# Shaping a minibinder against YdaF

A tryptophan, followed directly by a proline, sits in a loop at this binding site, with glutamates scattered around it. The target is the putative ribosomal N-acetyltransferase YdaF from Corynebacterium, and the binder is a 73-residue, arginine-rich protein with three helices. Every structure and every effect on binding described here is predicted by computer, not measured.

Target sequence: METKRLILRPWQEEDSAELFRYASDPLVGPRAGWPVHESVEDSRASIAGVLSEPGTYAIVLKETGLPIGSISLHTGSATELTDSPDEAELGYWVGVPYWGQGIMHEAARRLIRYAVEEQGITVLWCSSNADNAQSQRVQEKLGFRPHSRTQGKEGEQGKVIMSLPLKRC

Starting binder: MRRMRRRLARQMLRFLRYLYERGGGEGEFVRELYNVYLLFMQARSRSEYRKYYRQWRQVIRRYFAWRERRRRR

Here is the predicted structure of the unmutated complex.
Amino acid sequence: METKRLILRPWQEEDSAELFRYASDPLVGPRAGWPVHESVEDSRASIAGVLSEPGTYAIVLKETGLPIGSISLHTGSATELTDSPDEAELGYWVGVPYWGQGIMHEAARRLIRYAVEEQGITVLWCSSNADNAQSQRVQEKLGFRPHSRTQGKEGEQGKVIMSLPLKRC
Amino acid sequence: MRRMRRRLARQMLRFLRYLYERGGGEGEFVRELYNVYLLFMQARSRSEYRKYYRQWRQVIRRYFAWRERRRRR
């Protein structure tokens, strides 16, 4: 899958050092629901683990040939936001140096097209921490609308759950 | 299940499958990691499952070090 600036491809073991470069930043993983990587071995394990799931892609910058983020469609047991077999959760992160460049919006638009045209997905779901206005703005630009909110438990922030109905033409 | 805890559990299971499918000499690591996974799944607090995930990471580092030594053989 390609866009103007990006290639969306499966993660590869050779991406581990570049993944670690961004995943070791505490501003990235916790906002996206996973813990900071403490060593390159954490990144290797992630590539061999959840990043190897169908529907998960490295966001690769064409200019450098290097991954700068991840984007995924989570279905079935990979998501808690929906039980419907034709719905998916959209998950993503971009390395801090690449924030504010429209990269997430560009990648997400391409993956949404894939979700509709190739996977027959009828609704997309997202969640974000209630205080994550940056992520919520990306979701709004993509057409997501507020669906519900969860209350924070001890030690956790509340979440905003967003939905995007999709239609095949 | 808490969103973070659920994601960690999924990562642990996916990595265990990866190791199991590799076969060969990974069996000791599969057994050790599975035992840590079971303790993680029985955790009753945030501090408890974070402790077991730290143990998981320690085994992960030993696995990759072991694999590197085998590659140099």

Each step makes substitutions in the incumbent, the best binder so far, and is judged against it.

## The binder's N-terminus and the target's loops

Step 1. What follows from R2S, at the binder's N-terminus, together with N35A in its second helix?

Result: The predicted effect is positive, and both substitutions enter the incumbent. R2 forms a salt bridge with target E156. The smaller serine lies against target K153, E154 and E156 and hydrogen-bonds to both glutamates. Binder M4 gains a backbone hydrogen bond to E156, and binder R5 a salt bridge to E154. Binder position 35 makes no lasting contact either way, so a closer fit at the N-terminus is the likelier cause, though the pairing leaves this unproven.

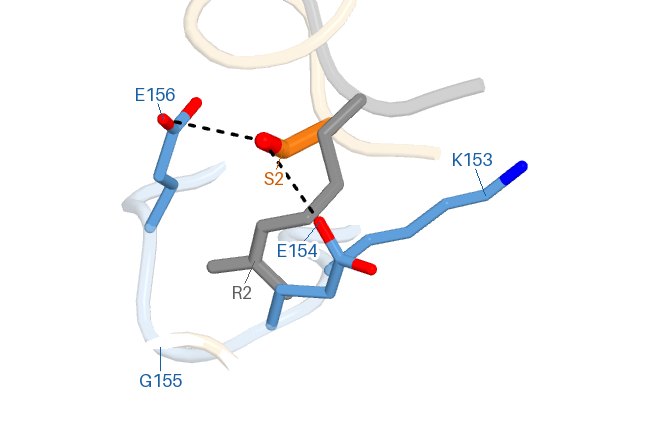
R2S beside target K153, E154, G155 and E156, with the old side chain gray, the new one orange and target residues blue. These views use one predicted model apiece and draw its polar contacts as dashes; the text counts only contacts that most of the models share.

Step 2. How does the binder fare with R5A in its first helix and Y49F in its third?

Result: The pair is computed to be unfavorable. R5 loses its salt bridge to target E154, Y49's contact with that glutamate disappears, and binder S2 lets go of it too. Removing a positive charge and a hydroxyl probably loosens the hold on this acidic loop.

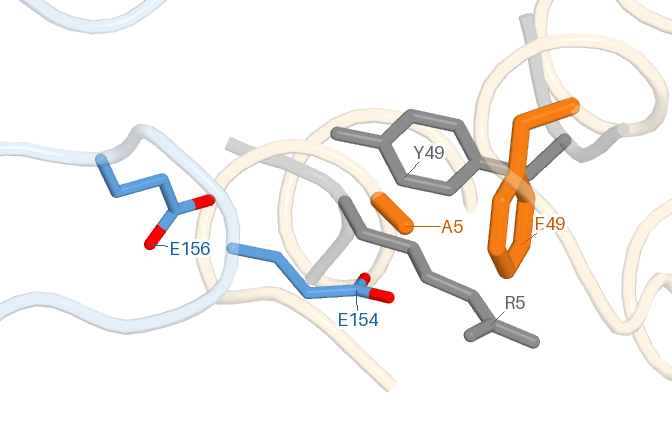
R5A and Y49F with target E154 and E156.

## Arginines along the helices

Step 3. What do I60R and R61Y do in the third helix?

Result: The predicted effect is strongly negative. In the incumbent, I60 rests on target E41 and A45, and R61 on E41. The variant cannot be placed on the target with confidence. A long, charged arginine may fit poorly against the small alanine, but the tyrosine could equally be responsible.

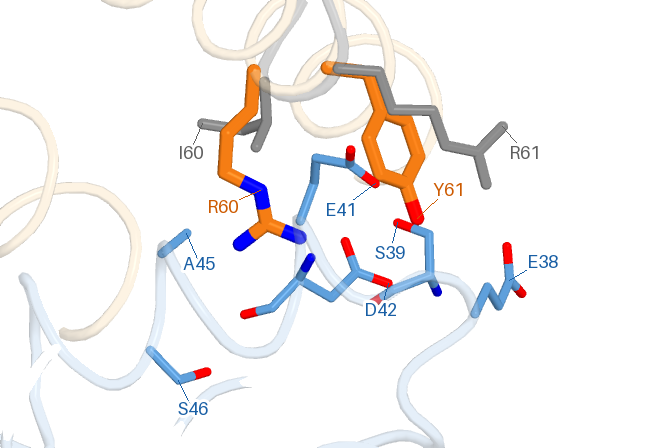
I60R and R61Y overlaid on the earlier pose, near target E38, E41, D42 and A45.

Step 4. What happens when R6A, in the first helix, is combined with Y49D?

Result: This is computed to be highly unfavorable, and no reliable binding arrangement emerges. Alanine cannot keep R6's salt bridge to target E80, while aspartate puts a negative charge where Y49 meets target E154. Lost attraction and new repulsion are both plausible causes.

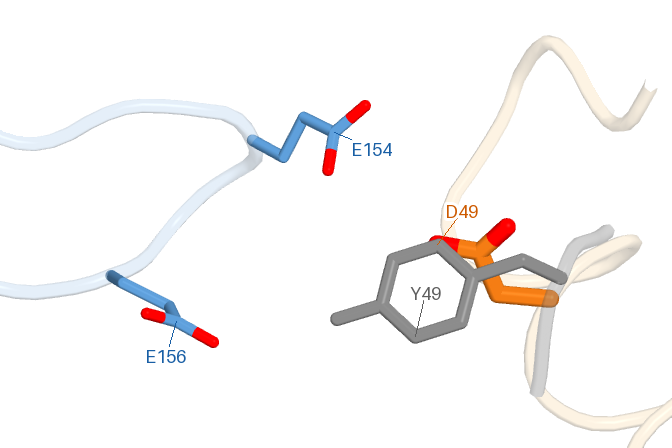
Y49D overlaid on the earlier pose, with target E154 and E156.

Step 5. What is the effect of R14D alone, in the first helix?

Result: It is predicted to be strongly negative. R14 lies along target G49, V50 and E53 and forms a salt bridge with E53. With aspartate, the binder's placement becomes uncertain. Since nothing else changes, this position clearly matters to the prediction, probably because aspartate is too short for the same packing and repels the glutamate.

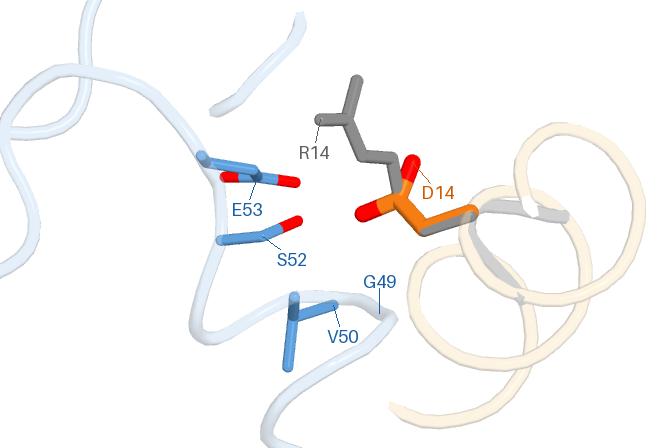
R14D overlaid on the earlier pose, with target G49, V50, S52 and E53.

Step 6. How does the first helix respond to R6Y and L8S?

Result: The pair is computed to be very unfavorable, leaving no dependable model of the complex. Tyrosine lacks the charge that pairs R6 with target E80, and polar serine offers little of the greasy surface that L8 sets against target P35. Either loss could account for the outcome.

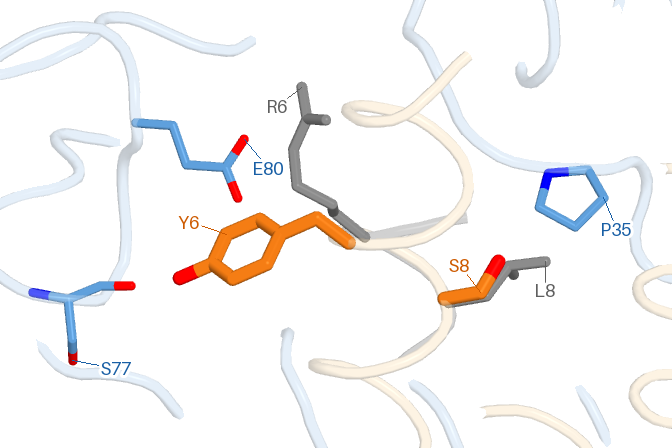
R6Y and L8S overlaid on the earlier pose, with target P35, S77 and E80.

Step 7. What comes of R57W and R67H in the third helix?

Result: A large negative effect is predicted. R57 forms salt bridges with target E38 and D42 and hydrogen-bonds to the backbone of target V36. R67 pairs with target E13, although it also sits near the like charge of target R44. The variant has no well-defined position, perhaps because neither tryptophan nor a mostly uncharged histidine can replace those ionic links.

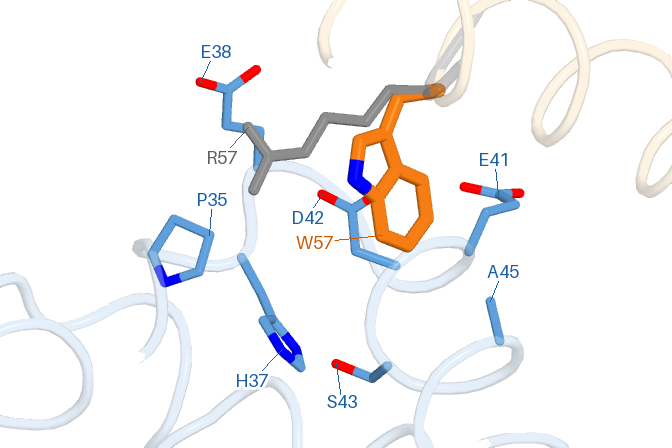
R57W overlaid on the earlier pose, near target P35, E38, E41 and D42.

Step 8. How does R5A behave alongside Y53L in the third helix?

Result: The combination is computed to be highly unfavorable. Leucine settles against target P35, which Y53 only grazes, and binder Q11 gains a hydrogen bond to target S46. As in step 2, however, binder positions 2 and 5 both lose target E154, and binder R3 approaches the like charge of target K159. The repeat points toward R5A, but the contacts do not explain why this drop is larger.

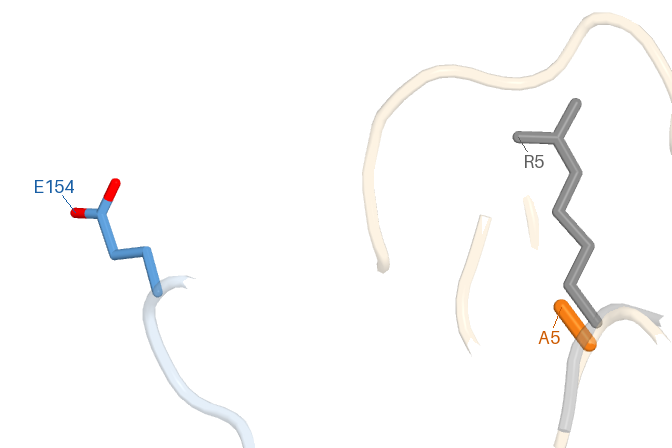
R5A with target E154.

Step 9. What about M4Q and R14E, both in the first helix?

Result: Their predicted effect is sharply negative, with no trustworthy placement. M4 lies across target G33, W34 and P35, a patch likely to suit methionine better than polar glutamine. Glutamate at binder position 14 reaches farther than aspartate but would still face target E53 with the same charge. That alone might suffice, so the cost of M4Q remains unknown.

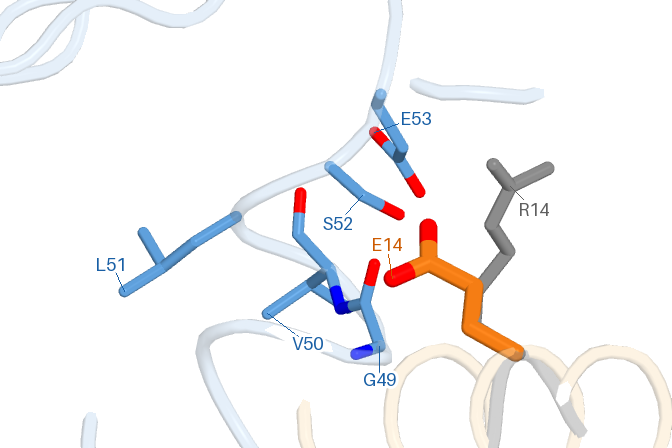
R14E overlaid on the earlier pose, with target G49, V50, S52 and E53.

Step 10. What happens when R5A is paired with its near neighbor R7N?

Result: This is computed to be strongly unfavorable, and the binder's position is left unresolved. In the incumbent, R7 hydrogen-bonds to the backbone of target A32, touches G33 and forms a salt bridge with E89, while R5 holds target E154. Because R5A has accompanied a drop before, the blame cannot be pinned on asparagine.

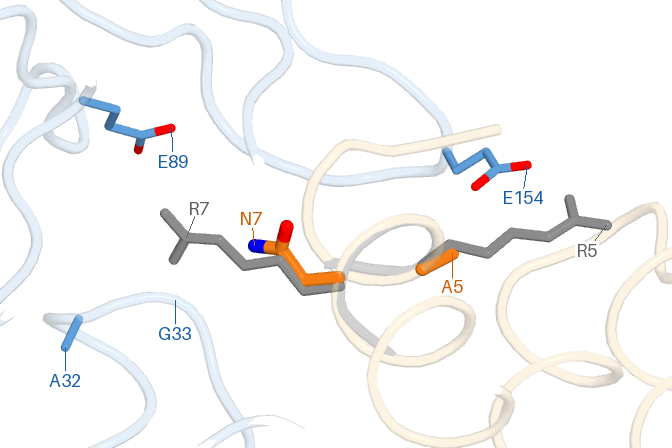
R7N and R5A overlaid on the earlier pose, with target A32, G33, E89 and E154.

## Nonpolar contacts

Step 11. What does F64V do in the third helix?

Result: The predicted effect is strongly negative. The F64 ring spreads over E41, R44 and A45 on a target helix, and with valine no convincing complex is modelled. Long charged side chains have nonpolar stems, which a broad ring can probably cover far better than a small, branched residue.

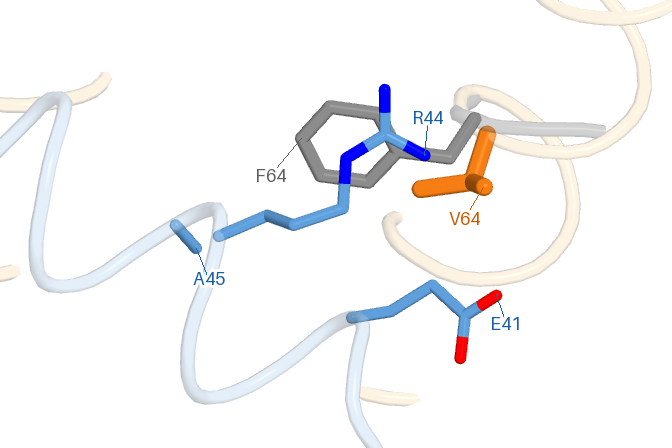
F64V overlaid on the earlier pose, with target E41, R44 and A45.

Step 12. And what does L8V do in the first helix?

Result: It is computed to be favorable and joins the incumbent. Valine keeps leucine's contact with target P35, and binder Y53 now rests on that proline too, while binder R7 loses its salt bridge to target E89. A smaller but still nonpolar residue may let the binder close more snugly around the proline.

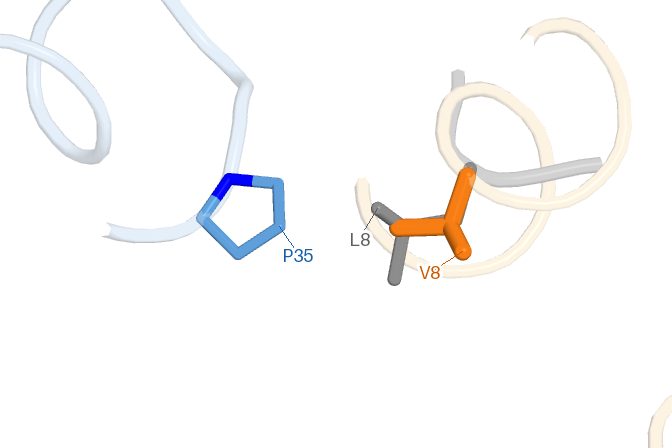
L8V with target P35.

Step 13. How does F64I compare with the incumbent?

Result: The effect is predicted to be very negative. Isoleucine is larger than valine, yet with it in place of the ring on target E41, R44 and A45, the binding arrangement is again uncertain. Being nonpolar is apparently not enough here: the position seems to need phenylalanine's size or flat shape.

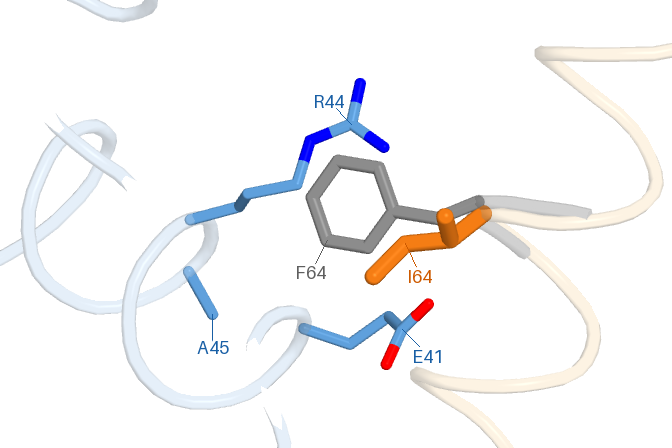
F64I overlaid on the earlier pose, with target E41, R44 and A45.

Step 14. What follows from V59A and I60V, adjacent in the third helix?

Result: The predicted effect is roughly neutral, so the incumbent stays. Binder position 59 has no persistent contact before or after. V60 keeps target E41 but no longer reaches A45, and binder M4 loses target G33. This modest trimming appears to be tolerated.

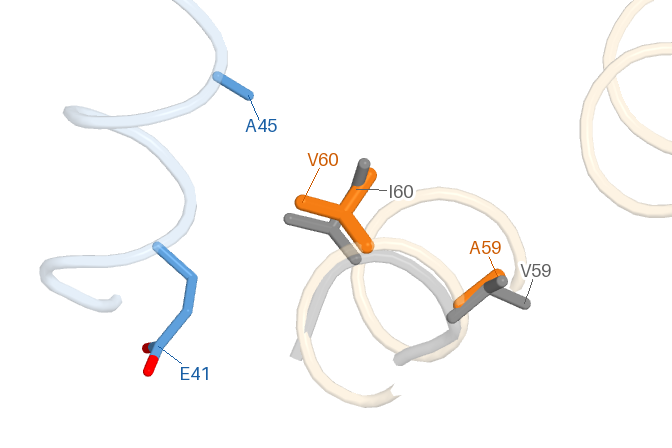
I60V and V59A with target E41 and A45.

## Polar contacts and outlying positions

Step 15. What does R7N do when its partner is R73Q, at the binder's C-terminus?

Result: The pair is computed to be favorable, and both substitutions are carried forward. R7's contacts with target A32 and G33 give way to an asparagine hydrogen bond to the G33 backbone, and binder R10 loses a hydrogen bond to the backbone of target S77. Position 73 stays clear of the target, so asparagine is the likelier contributor, though it is not isolated. Unlike in step 10, R5 is intact, V8 is present and there is no salt bridge to target E89 left to lose.

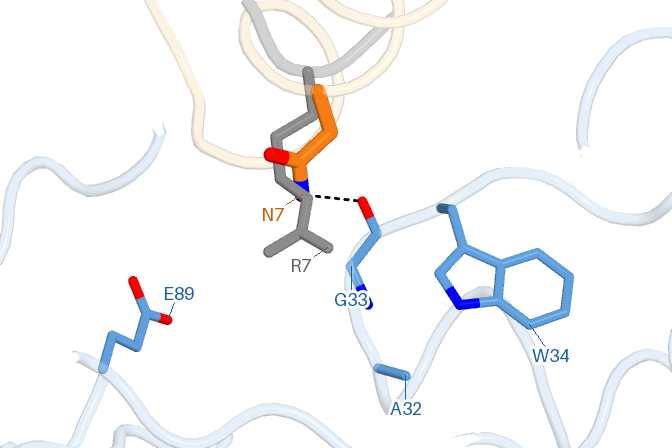
R7N with target A32, G33, W34 and E89.

Step 16. How do Y49W and R54Q fare in the third helix?

Result: Little change is predicted, and neither is kept. Tryptophan turns a faint contact with target E154 into a hydrogen bond, and Q54 brushes target E38. Binder R57 regains links to target V36 and D42, but binder S2 loses its backbone hydrogen bond to E154. Gains and losses may cancel.

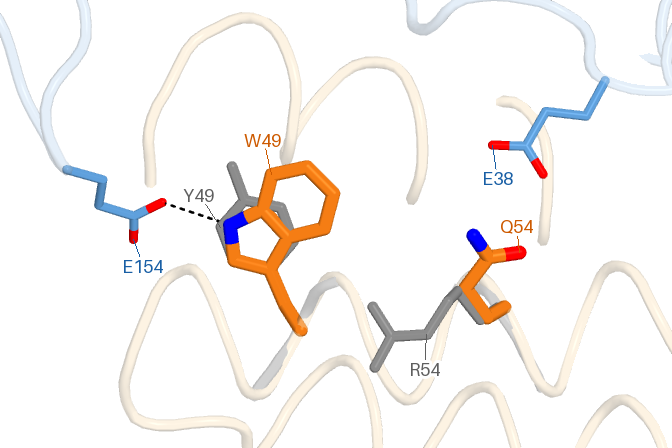
Y49W and R54Q with target E38 and E154.

Step 17. What comes of F40V in the second helix together with R61K in the third?

Result: The pair is computed to be about neutral and is not adopted. Binder position 40 makes no stable contact, and lysine lies against target E41 as arginine does. Binder R57 again picks up target V36 and D42, while binder S2 loses target E154, which suggests that this serine contact is not essential by itself.

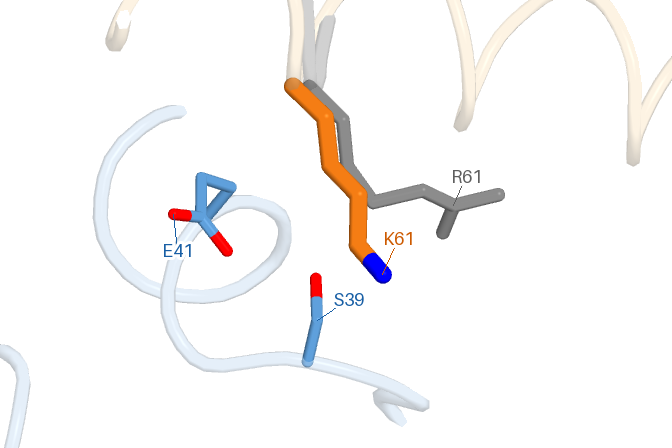
R61K with target S39 and E41.

## The whole interface

The best design is the incumbent from step 15, carrying R2S, N7 in place of R7, L8V, N35A and R73Q. It is predicted to bind far better than the starting design, with a confidently modelled interface.

Final binder: MSRMRRNVARQMLRFLRYLYERGGGEGEFVRELYAVYLLFMQARSRSEYRKYYRQWRQVIRRYFAWRERRRRQ

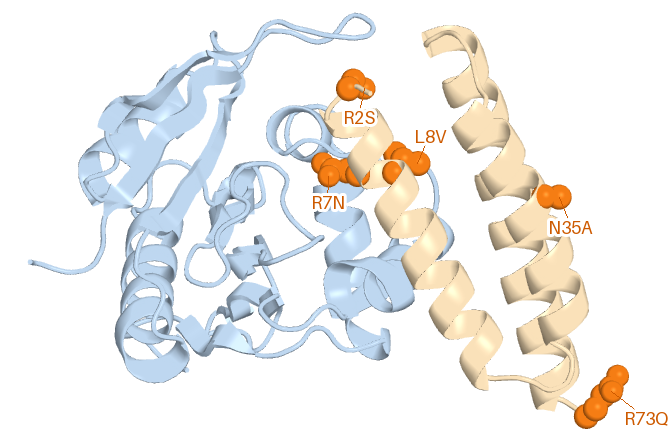
The final complex, with the target pale blue, the binder pale orange and side chains that differ from the start as orange spheres.

The predictions favor a binder that meets this target's acidic residues with positive charge and covers the patches between them with well-fitted nonpolar side chains. The clearest evidence comes from single substitutions: keep R14 against target E53, keep the F64 ring over target E41, R44 and A45, and prefer valine to leucine at binder position 8, against target P35.

Paired substitutions give weaker support for keeping binder R5 at target E154, R6 at E80, R57 at E38 and D42, R67 at E13, and M4 across G33, W34 and P35. They also favor small polar residues beside the target's loops, with S2 at E154 and E156 and N7 at the G33 backbone. Binder position 60 accepts isoleucine or valine, and position 61 arginine or lysine.

The predictions argue against acidic side chains facing the target's glutamates, against removing the arginines at binder positions 5 and 6, and against replacing F64 with valine or isoleucine.